# Designing an antibody Fv against a response regulator

The target was a response regulator transcription factor from the Terrabacteria group.

Target sequence: MKLAAVVADLMMYSRIEAVASAAGAGLVRVDTPAELPPPGELDLVLIDWSARHPDWAKAIRGWLGSNTSARVIMFGQHTDLVAHREARAAGLGPMVARSKLISDLARLID

Starting antibody Fv: VH: EVQLVESGGGLVQPGKSLKLSCEASGFDFSRNEMHWVRQAPGRGLESVAYIRSRRGKAKYADAVKGRFTVSRDNAKNLLFLQMNILKSEDTAMYYCARANGPRFYWGQGTMVTVSS VL: DIQMTQSPSSLPASLGDRVTINCQASQDVSMLVNWYQQKPGKAPKLLIYYASNLEDGVPSRFSGSGSGRDSSFTISSLESEDIGSYYCQQLFIRPFTFGPGTKLEIK

A model of the two together, with the target as the first chain:
């Protein structure tokens, strides 16, 4: 299992890293989608959607293409209705609350 | 473009074995997680087994553990299901499915009938 | 394993009706739910992934929503070609289990 996290927030990264390490999963951290390694090398991508730039949806969609088994999960503030709507419109994956992502992550890595 | 073609189904007696094959094309097989899903006549869909994109661990539904074995040949783009100690409740259409992230894409299925 | 239920199990409806099918998981599966259509004698066809996203080529009369344990699938105006069985699937924890299906019939 190999993960990538598009996250600049050090507290959130530290929480993701702790779970990934406990599960024996590899983890790569990048600041933006443009820095993601090739999608064929990854099983799961976690995106801090609260840090999104207007071009992120297009960049992630282009990066994904049609030849990957990687799943994309975005995270942010649960109450941010605009972020939820934009995540849905992007068609890339669900947006979940940060705390829920962390509580679920070990099972998602399975 | 993406194609999954199952084969190897047929009529077998209880207690016998059967090996199913799935030939894949139109995608990078070695990088995709593959699944076997079955459907008994007139019934719903039931996950049987899956195998990770790399030569990783396979997992099985409780009903088939110890009797079925999933494997893959990445060089030949083949997925297999070895079914041992077949029971009448294993009678079903068996589908090969490719998991591309959240999206499952299915073959046409191969019918397995377990009857005396 | 996560158990999935669907309601109703059988749904008779008239052309042009708005129909809704519900799916419930035995635990929180977030928005990681797919919906499939299966016509008699055919393989399942993906309609909706991640609760609400339409697969390419799927008519806009199909929609989905849901989060947590509950999700739903809606056909806004039923057409004769929509006859078949509909299944939900959770993609949260492997094995990715399915609901028992809903048979949609035209009356």
């Amino acid at each position: 299992m190999k993960l990538a996290a598009v996250v600049a927030d050090l507290m959130m990264y530290s929480r993701i890293e702790a779970v990934a390490s406990a599960a024996g999963a590899g983890l790569v951290r990048v600041d933006t989608p443009a820095e993601l390694p090739p999608p064929g090398e990854l099983d799961l991508v976690l995106i801090d959607w609260s840090a999104r730039h207007p071009d992120w949806a297009k960049a992630i969609r282009g990066w994904l293409g049609s030849n990957t088994s990687a799943r994309v999960i975005m995270f942010g503030q649960h109450t941010d209705l605009v972020a939820h709507r934009e995540a849905r419109a992007a068609g890339l994956g669900p947006m979940v609350a940060r705390s829920k992502l962390i509580s679920d992550l070990a099972r998602l890595i399975d | 473009e993406v194609q999954l073609v199952e084969s190897g189904g047929g009529l077998v007696q209880p207690g016998k074995s059967l090996k199913l094959s799935c030939e894949a094309s139109g995608f990078d097989f070695s990088r995709n997680e593959m699944h076997w899903v079955r459907q008994a006549p007139g019934r719903g869909l039931e996950s049987v087994a899956y195998i990770r994109s790399r030569r990783g661990k396979a997992k099985y539904a409780d009903a088939v553990k110890g009797r079925f074995t999933v494997s893959r040949d990445n060089a030949k783009n083949l997925l297999f299901l070895q079914m041992n100690i077949l029971k009448s409740e294993d009678t079903a259409m068996y589908y090969c499915a490719r998991a591309n992230g959240p999206r499952f894409y299915w073959g046409q299925g191969t019918m397995v009938t377990v009857s005396s | 394993d996560i158990q999935m239920t669907q309601s109703p199990s059988s749904l008779p409806a008239s052309l042009g009706d708005r129909v809704t099918i519900n799916c419930q998981a035995s635990q929180d599966v977030s928005m990681l739910v797919n919906w499939y259509q299966q016509k008699p004698g055919k393989a399942p066809k993906l309609l909706i992934y991640y609760a609400s996203n339409l697969e390419d080529g799927v008519p806009s009369r199909f929609s989905g929503s849901g989060s947590g344990r509950d999700s739903s699938f809606t056909i806004s105006s039923l057409e004769s070609e929509d006859i078949g069985s509909y299944y939900c699937q959770q993609l949260f924890i492997r094995p990715f289990t399915f609901g028992p299906g809903t048979k949609l019939e035209i009356k």

All structures and binding effects described here were computed rather than measured, so however plausible, they remain predictions.

## The light chain near Pro94 and the heavy chain near Thr68

Trial 1 changed L:tyrosine 50 to glycine, and predicted affinity increased greatly. (H: and L: mark the binder's heavy and light chains, each numbered sequentially; target residues have no prefix.) In CDR-L2, the tyrosine had rested against Leu92, Gly93 and Pro94, whereas glycine only grazed Pro94. Elsewhere, L:Ser30 met Val96, L:Phe92 met Lys100, and L:Asp28 exchanged its salt bridge to Lys100 for a backbone hydrogen bond. Removing the ring may have let the light chain settle differently in this design. The variant became the baseline, the best design so far, on which further edits were made.

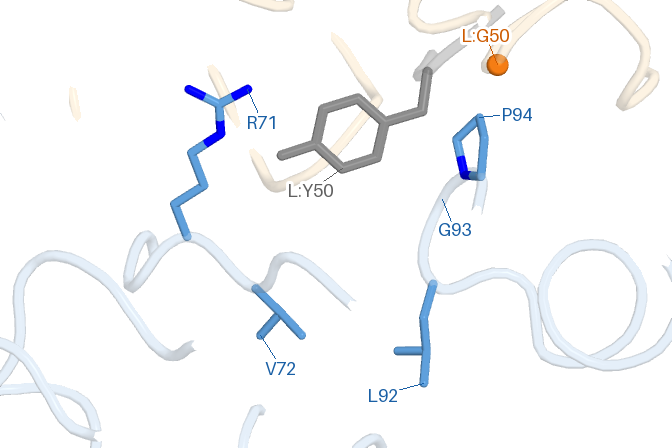
L:tyrosine 50 to glycine near Leu92, Gly93 and Pro94, with the old side chain gray, the new one orange and target residues blue. Dashes in these pictures mark polar contacts in a single prediction; the discussion ignores those that don't recur across predictions.

Trial 2 combined H:asparagine 32 to phenylalanine, H:asparagine 100 to lysine, H:glycine 101 to aspartate and L:glycine 50 back to tyrosine. It came out far ahead in the prediction and became the baseline. In CDR-H1, H:Phe32 covered Asn67, Thr68 and Ser69, where asparagine had reached only Thr68. In CDR-H3, H:Lys100 replaced a faint contact with hydrogen bonds to the backbone of Leu64, Ser66 and Thr68, while H:Asp101 formed a salt bridge with Arg71 where glycine had lacked a steady partner. L:Tyr50 returned to Gly93 and Pro94.

A lysine's ammonium group suits a loop's exposed carbonyls, and aspartate complements arginine, but no single edit could be credited. The result also showed that L:Tyr50 was compatible with high-ranking designs.

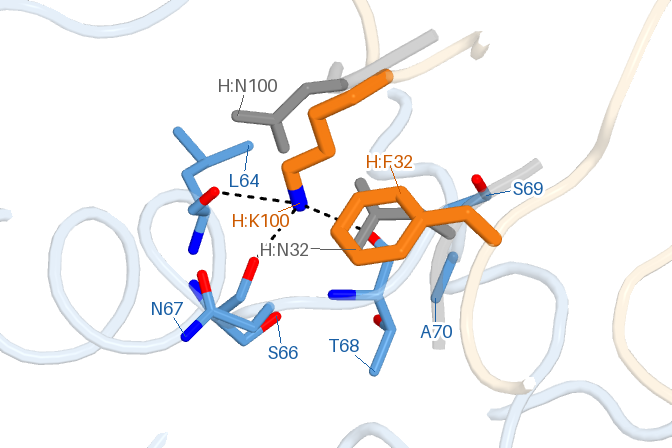
H:asparagine 32 to phenylalanine and H:asparagine 100 to lysine, beside Leu64 and Ser66 through Ala70.

Trial 3 paired L:leucine 32 to tryptophan with L:phenylalanine 92 to lysine, and the variant was expected to be a weaker binder. The tryptophan extended a CDR-L1 contact with Pro94 to Ile73 and Val96. In CDR-L3, however, the lysine gave up the phenylalanine's packing against Lys100, Asp104 and Leu108. It formed a salt bridge with Asp104 but lay close to the positive Lys100. Lost packing and charge repulsion may have outweighed the gains.

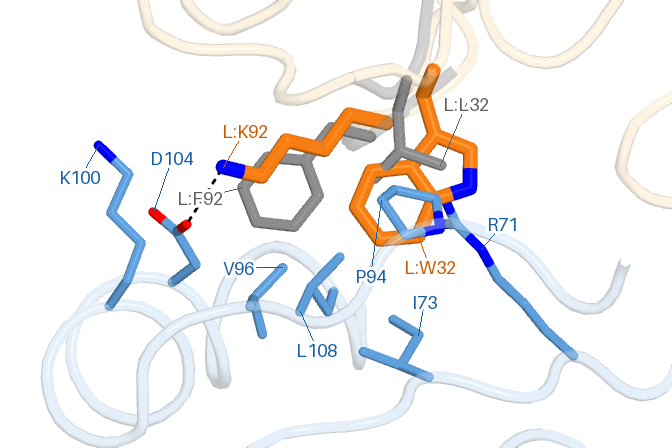
L:phenylalanine 92 to lysine and L:leucine 32 to tryptophan, with Ile73, Pro94, Val96, Lys100, Asp104 and Leu108.

In trial 4, H:lysine 100 to leucine and L:tyrosine 50 to glutamine sharply decreased predicted affinity. A leucine side chain cannot donate hydrogen bonds, so the links to the backbone of Leu64, Ser66 and Thr68 disappeared. The glutamine only brushed Gly93 and Pro94. Since removing that ring had helped in trial 1, the lysine's loss was the likelier cause, although it was not tested alone.

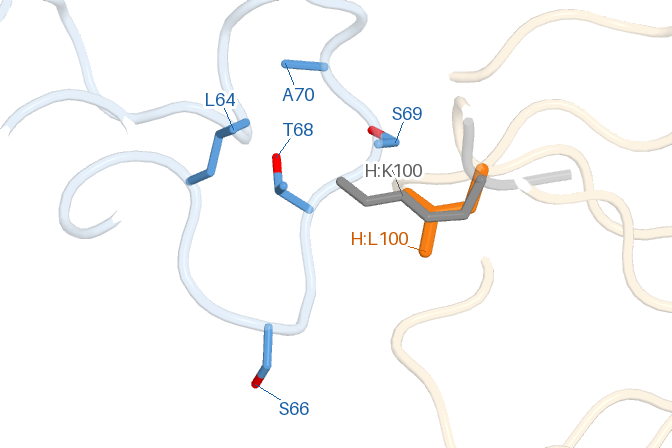
H:lysine 100 to leucine, beside Leu64, Ser66, Thr68 and Ser69.

## Around Arg107, Arg88 and Asp110

Trial 5, L:glutamine 27 to leucine, was predicted to be neutral, and the baseline stayed. This CDR-L1 glutamine had hydrogen bonded to Asp104 and Arg107, while leucine made only glancing contact with Lys100 and Arg107. Those bonds apparently contributed little, perhaps because water could satisfy the same groups.

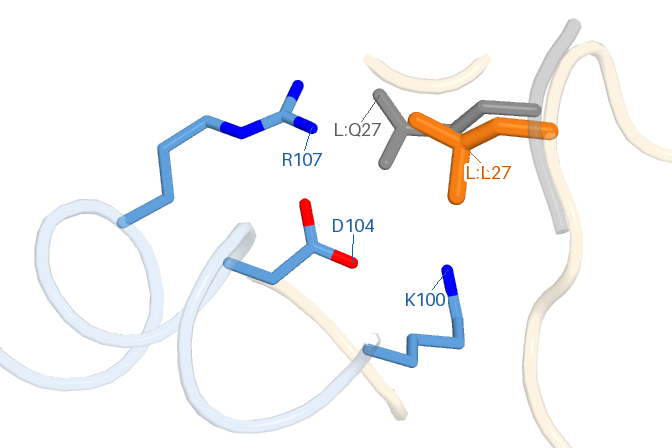
L:glutamine 27 to leucine, near Lys100, Asp104 and Arg107.

Trial 6 changed H:tyrosine 50 to glutamine and L:tyrosine 50 to histidine, and came out far behind in the prediction. The heavy-chain position lost a marginal contact with Asp110, and L:His50 kept Pro94 but lost Gly93. Farther away, H:Arg31 lost its packing with Thr68 and H:Phe32 with Ser69, although salt bridges appeared at Asp110 and Lys100. A wider shift in fit may have mattered, but the contacts did not single out either edit.

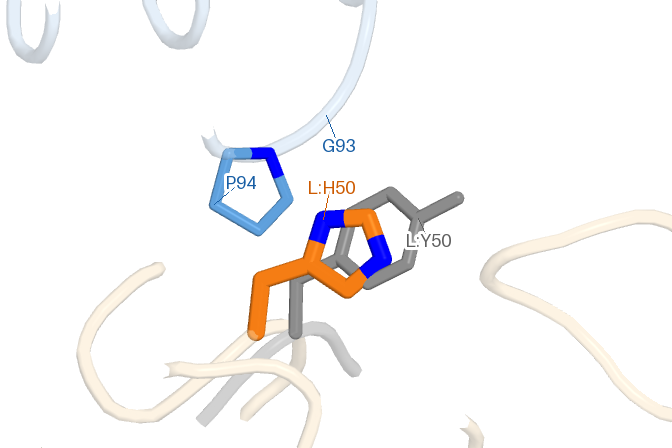
L:tyrosine 50 to histidine, beside Gly93 and Pro94.

Trial 7 brought together L:glutamine 27 to serine, L:serine 52 to leucine, L:asparagine 53 to glutamine and L:arginine 94 to threonine. Predicted affinity hardly changed, and none was kept. L:Ser27 lost the bonds to Asp104 and Arg107. In CDR-L2, L:Leu52 traded a hydrogen bond with Arg88 for packing, while L:Gln53 lay against that arginine and bonded to its backbone. L:Thr94 removed a positive charge near Arg71. These effects were presumably small or offset one another.

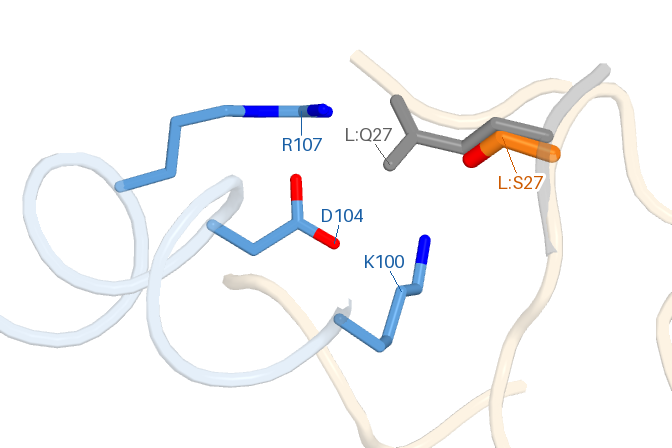
L:glutamine 27 to serine, near Lys100, Asp104 and Arg107.

Trial 8 made the single edit L:asparagine 53 to threonine, which came out level in the prediction and was not retained. Threonine preserved the hydrogen bond to Arg88, and L:Tyr50 gained a backbone hydrogen bond to the same residue. One small polar side chain seemed able to replace another here.

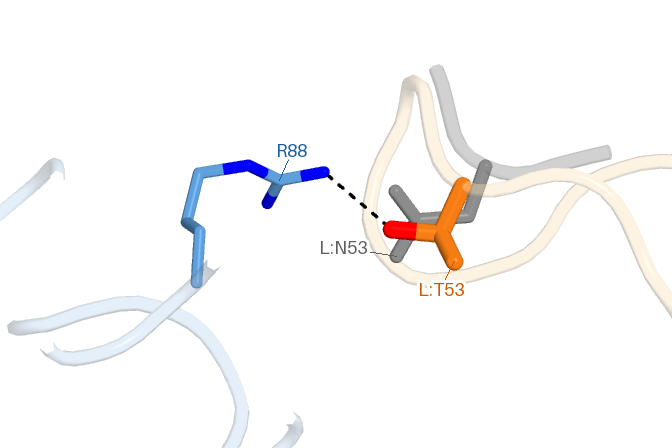
L:asparagine 53 to threonine, beside Arg88.

## The stretch from Asn67 to Ile73

With H:glutamate 33 to threonine and L:arginine 94 to tyrosine, the trial 9 design was expected to be a much weaker binder. H:Thr33 kept the backbone hydrogen bond to Ser69, and L:Tyr94 lay against Arg71 in place of a like charge. The contacts did not explain the loss. Removing an apparent repulsion was no guarantee of a better prediction.

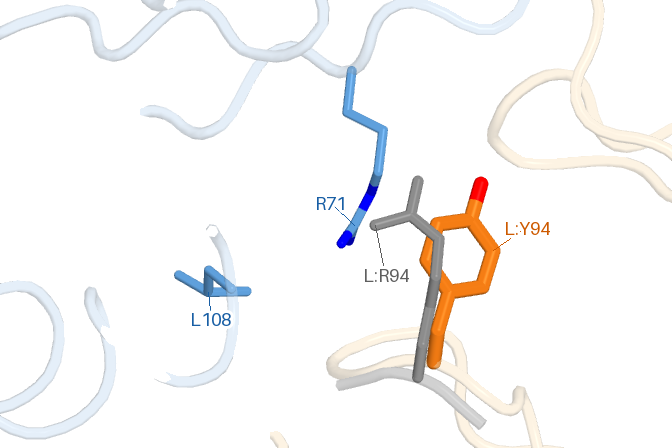
L:arginine 94 to tyrosine, near Arg71 and Leu108.

Trial 10, H:arginine 31 to leucine, left predicted affinity about the same and the baseline in place. Leucine lost contact with Asn67 but kept both the packing against Thr68 and the hydrogen bond to Ser69. That bond joined main chain to main chain, which may explain why so different a side chain was tolerated.

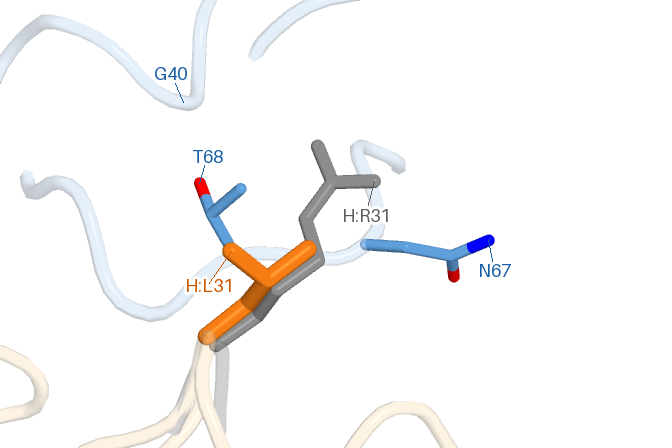
H:arginine 31 to leucine, near Gly40, Asn67 and Thr68.

Trial 11 combined H:phenylalanine 32 to glutamine, H:arginine 52 to tryptophan, L:isoleucine 93 to glutamine and L:phenylalanine 96 to tyrosine. The set was predicted to be strongly deleterious. In the baseline, H:Phe32 had covered Asn67 through Ser69, H:Arg52 had bonded to the backbone of Ile109 and Asp110, L:Ile93 had rested on Asp104 and Arg107, and L:Phe96 on Arg71. The variant could not be placed reliably on the target, so its contacts were unknown. Disturbing several patches together may have been too much.

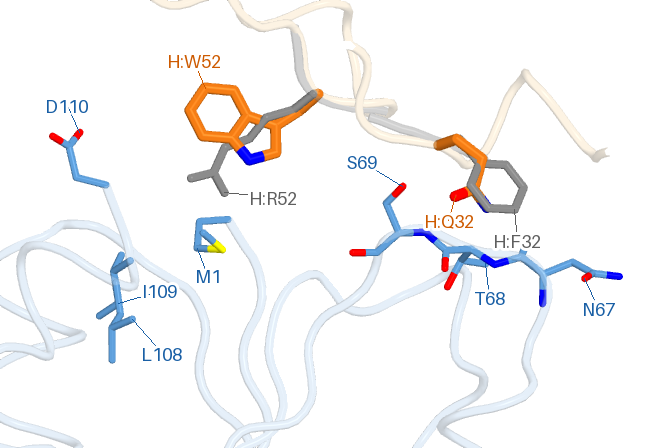
H:arginine 52 to tryptophan and H:phenylalanine 32 to glutamine, overlaid on the baseline's pose near Asn67 through Ser69, Ile109 and Asp110.

Trial 12 paired H:arginine 31 to asparagine with L:leucine 32 to tyrosine. Predicted affinity increased, and this design became the baseline. H:Asn31 kept the main-chain bond to Ser69 and exchanged packing for a hydrogen bond to the backbone of Asn67. L:Tyr32 stayed against Pro94, reached Ile73 and hydrogen bonded to the Pro94 backbone, while L:Asp28 regained its salt bridge with Lys100. Tyrosine offered a bond that the tryptophan of trial 3 had not made, a plausible advantage, though either edit could have supplied the gain.

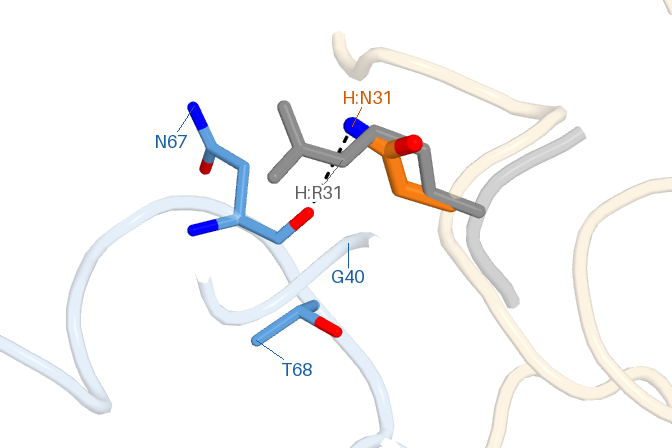
H:arginine 31 to asparagine, near Gly40, Asn67 and Thr68.

Trial 13 changed H:proline 102 to phenylalanine and H:arginine 103 to threonine, and fell behind in the prediction. Neither position had a steady target contact before or after. Yet neighboring H:Lys100 lost its bond to Thr68, and H:Asp101 lost its packing and salt bridge with Arg71. The original residues, perhaps especially the rigid proline, may have held CDR-H3 in shape.

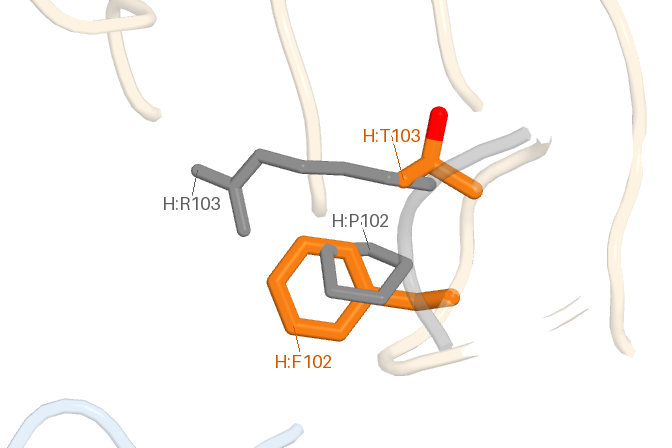
H:proline 102 to phenylalanine and H:arginine 103 to threonine, with no target residue near enough to be drawn.

## The helix from Lys100 to Ile109 and outlying contacts

Trial 14 introduced H:alanine 99 to histidine, L:valine 29 to glutamine, L:leucine 91 to glutamate and L:isoleucine 93 to tryptophan. Predicted affinity decreased. H:His99 and L:Glu91 preserved backbone hydrogen bonds to Ser69 and Arg71, respectively. L:Gln29 lost a faint contact with Lys100, and L:Trp93 kept Arg107 while trading Leu108 for Asp104. Despite some new packing elsewhere, the L:Asp28 salt bridge broke, L:Tyr32 left Ile73 and L:Phe96 left Arg71. The larger or more polar replacements may have displaced their neighbors.

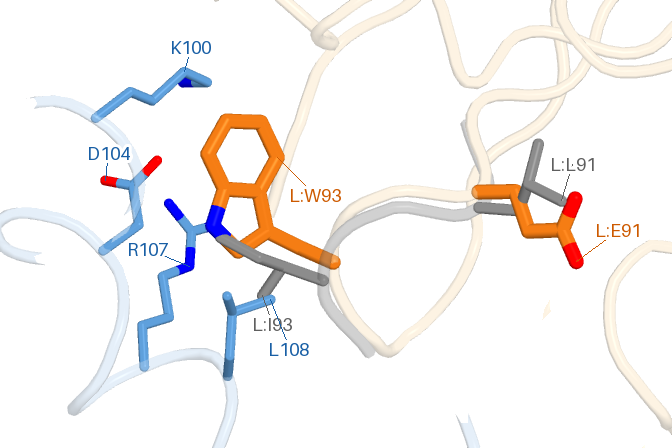
L:isoleucine 93 to tryptophan and L:leucine 91 to glutamate, with Lys100, Asp104, Arg107 and Leu108.

In trial 15, H:glutamate 33 to leucine, L:glutamine 27 to glutamate, L:aspartate 28 to asparagine and L:asparagine 53 to glutamine were together predicted to be neutral, and were not kept. H:Leu33 retained the backbone bond to Ser69. L:Glu27 turned a hydrogen bond with Arg107 into a salt bridge but approached the negative Asp104. L:Asn28 stayed against Lys100 without the salt bridge, and L:Gln53 scarcely reached Arg88. On a helix bearing both charges, gains and losses may have balanced.

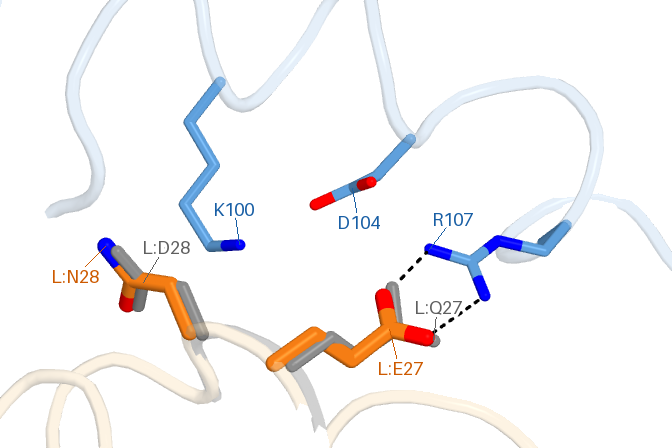
L:aspartate 28 to asparagine and L:glutamine 27 to glutamate, near Lys100, Asp104 and Arg107.

Trial 16 paired H:lysine 57 to arginine with L:asparagine 53 to threonine. The variant was expected to bind about as well as the baseline and did not replace it. Neither residue at the CDR-H2 position engaged the target steadily, and threonine again maintained the bond to Arg88. Some packing against Arg71 and Ile73 was lost without evident cost, which suggested that such losses alone did not explain trial 14.

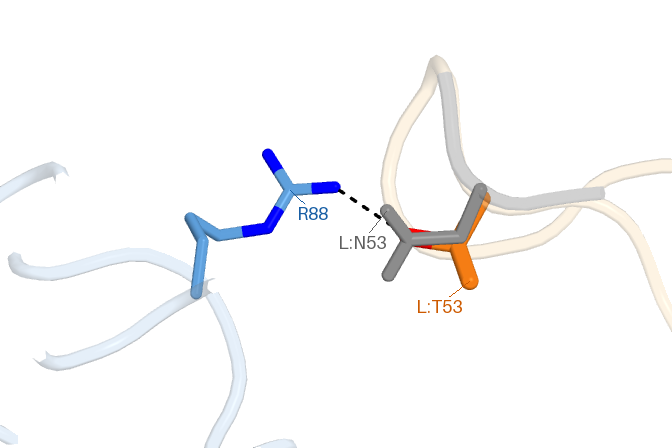
L:asparagine 53 to threonine, beside Arg88.

## The interface as a whole

The best design was that of trial 12, expected to be a much stronger binder than the start and modelled with a confident interface. It carried H:Phe32, H:Lys100 and H:Asp101 from trial 2, plus H:Asn31 and L:Tyr32, with the original L:Tyr50 restored.

Final design: VH: EVQLVESGGGLVQPGKSLKLSCEASGFDFSNFEMHWVRQAPGRGLESVAYIRSRRGKAKYADAVKGRFTVSRDNAKNLLFLQMNILKSEDTAMYYCARAKDPRFYWGQGTMVTVSS VL: DIQMTQSPSSLPASLGDRVTINCQASQDVSMYVNWYQQKPGKAPKLLIYYASNLEDGVPSRFSGSGSGRDSSFTISSLESEDIGSYYCQQLFIRPFTFGPGTKLEIK

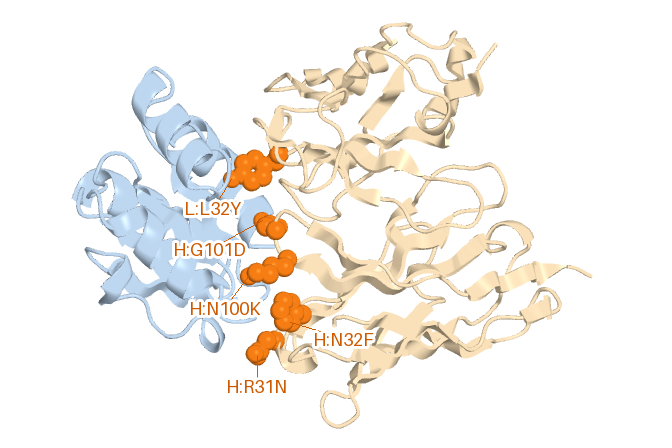
The final complex, with the target pale blue, the binder pale orange and side chains that differ from the start as orange spheres.

The predictions favored a binder that addressed the target's backbone from Leu64 to Ser69, with a long hydrogen bond donor at H:100, an aromatic ring at H:32 and a small amide at the more tolerant H:31. They also favored an acid at H:101 facing Arg71, tyrosine at L:32 against Ile73 and Pro94, and phenylalanine at L:92 against the helix near Leu108. These preferences came from grouped edits, so each residue's share remained uncertain. L:27 and L:53 accepted several replacements with little predicted effect.

Designs fared worse in the predictions when their edits included leucine at H:100, a positive charge at L:92 beside Lys100, or replacement of H:Pro102 and H:Arg103, which seemed to support CDR-H3 without steadily touching the target.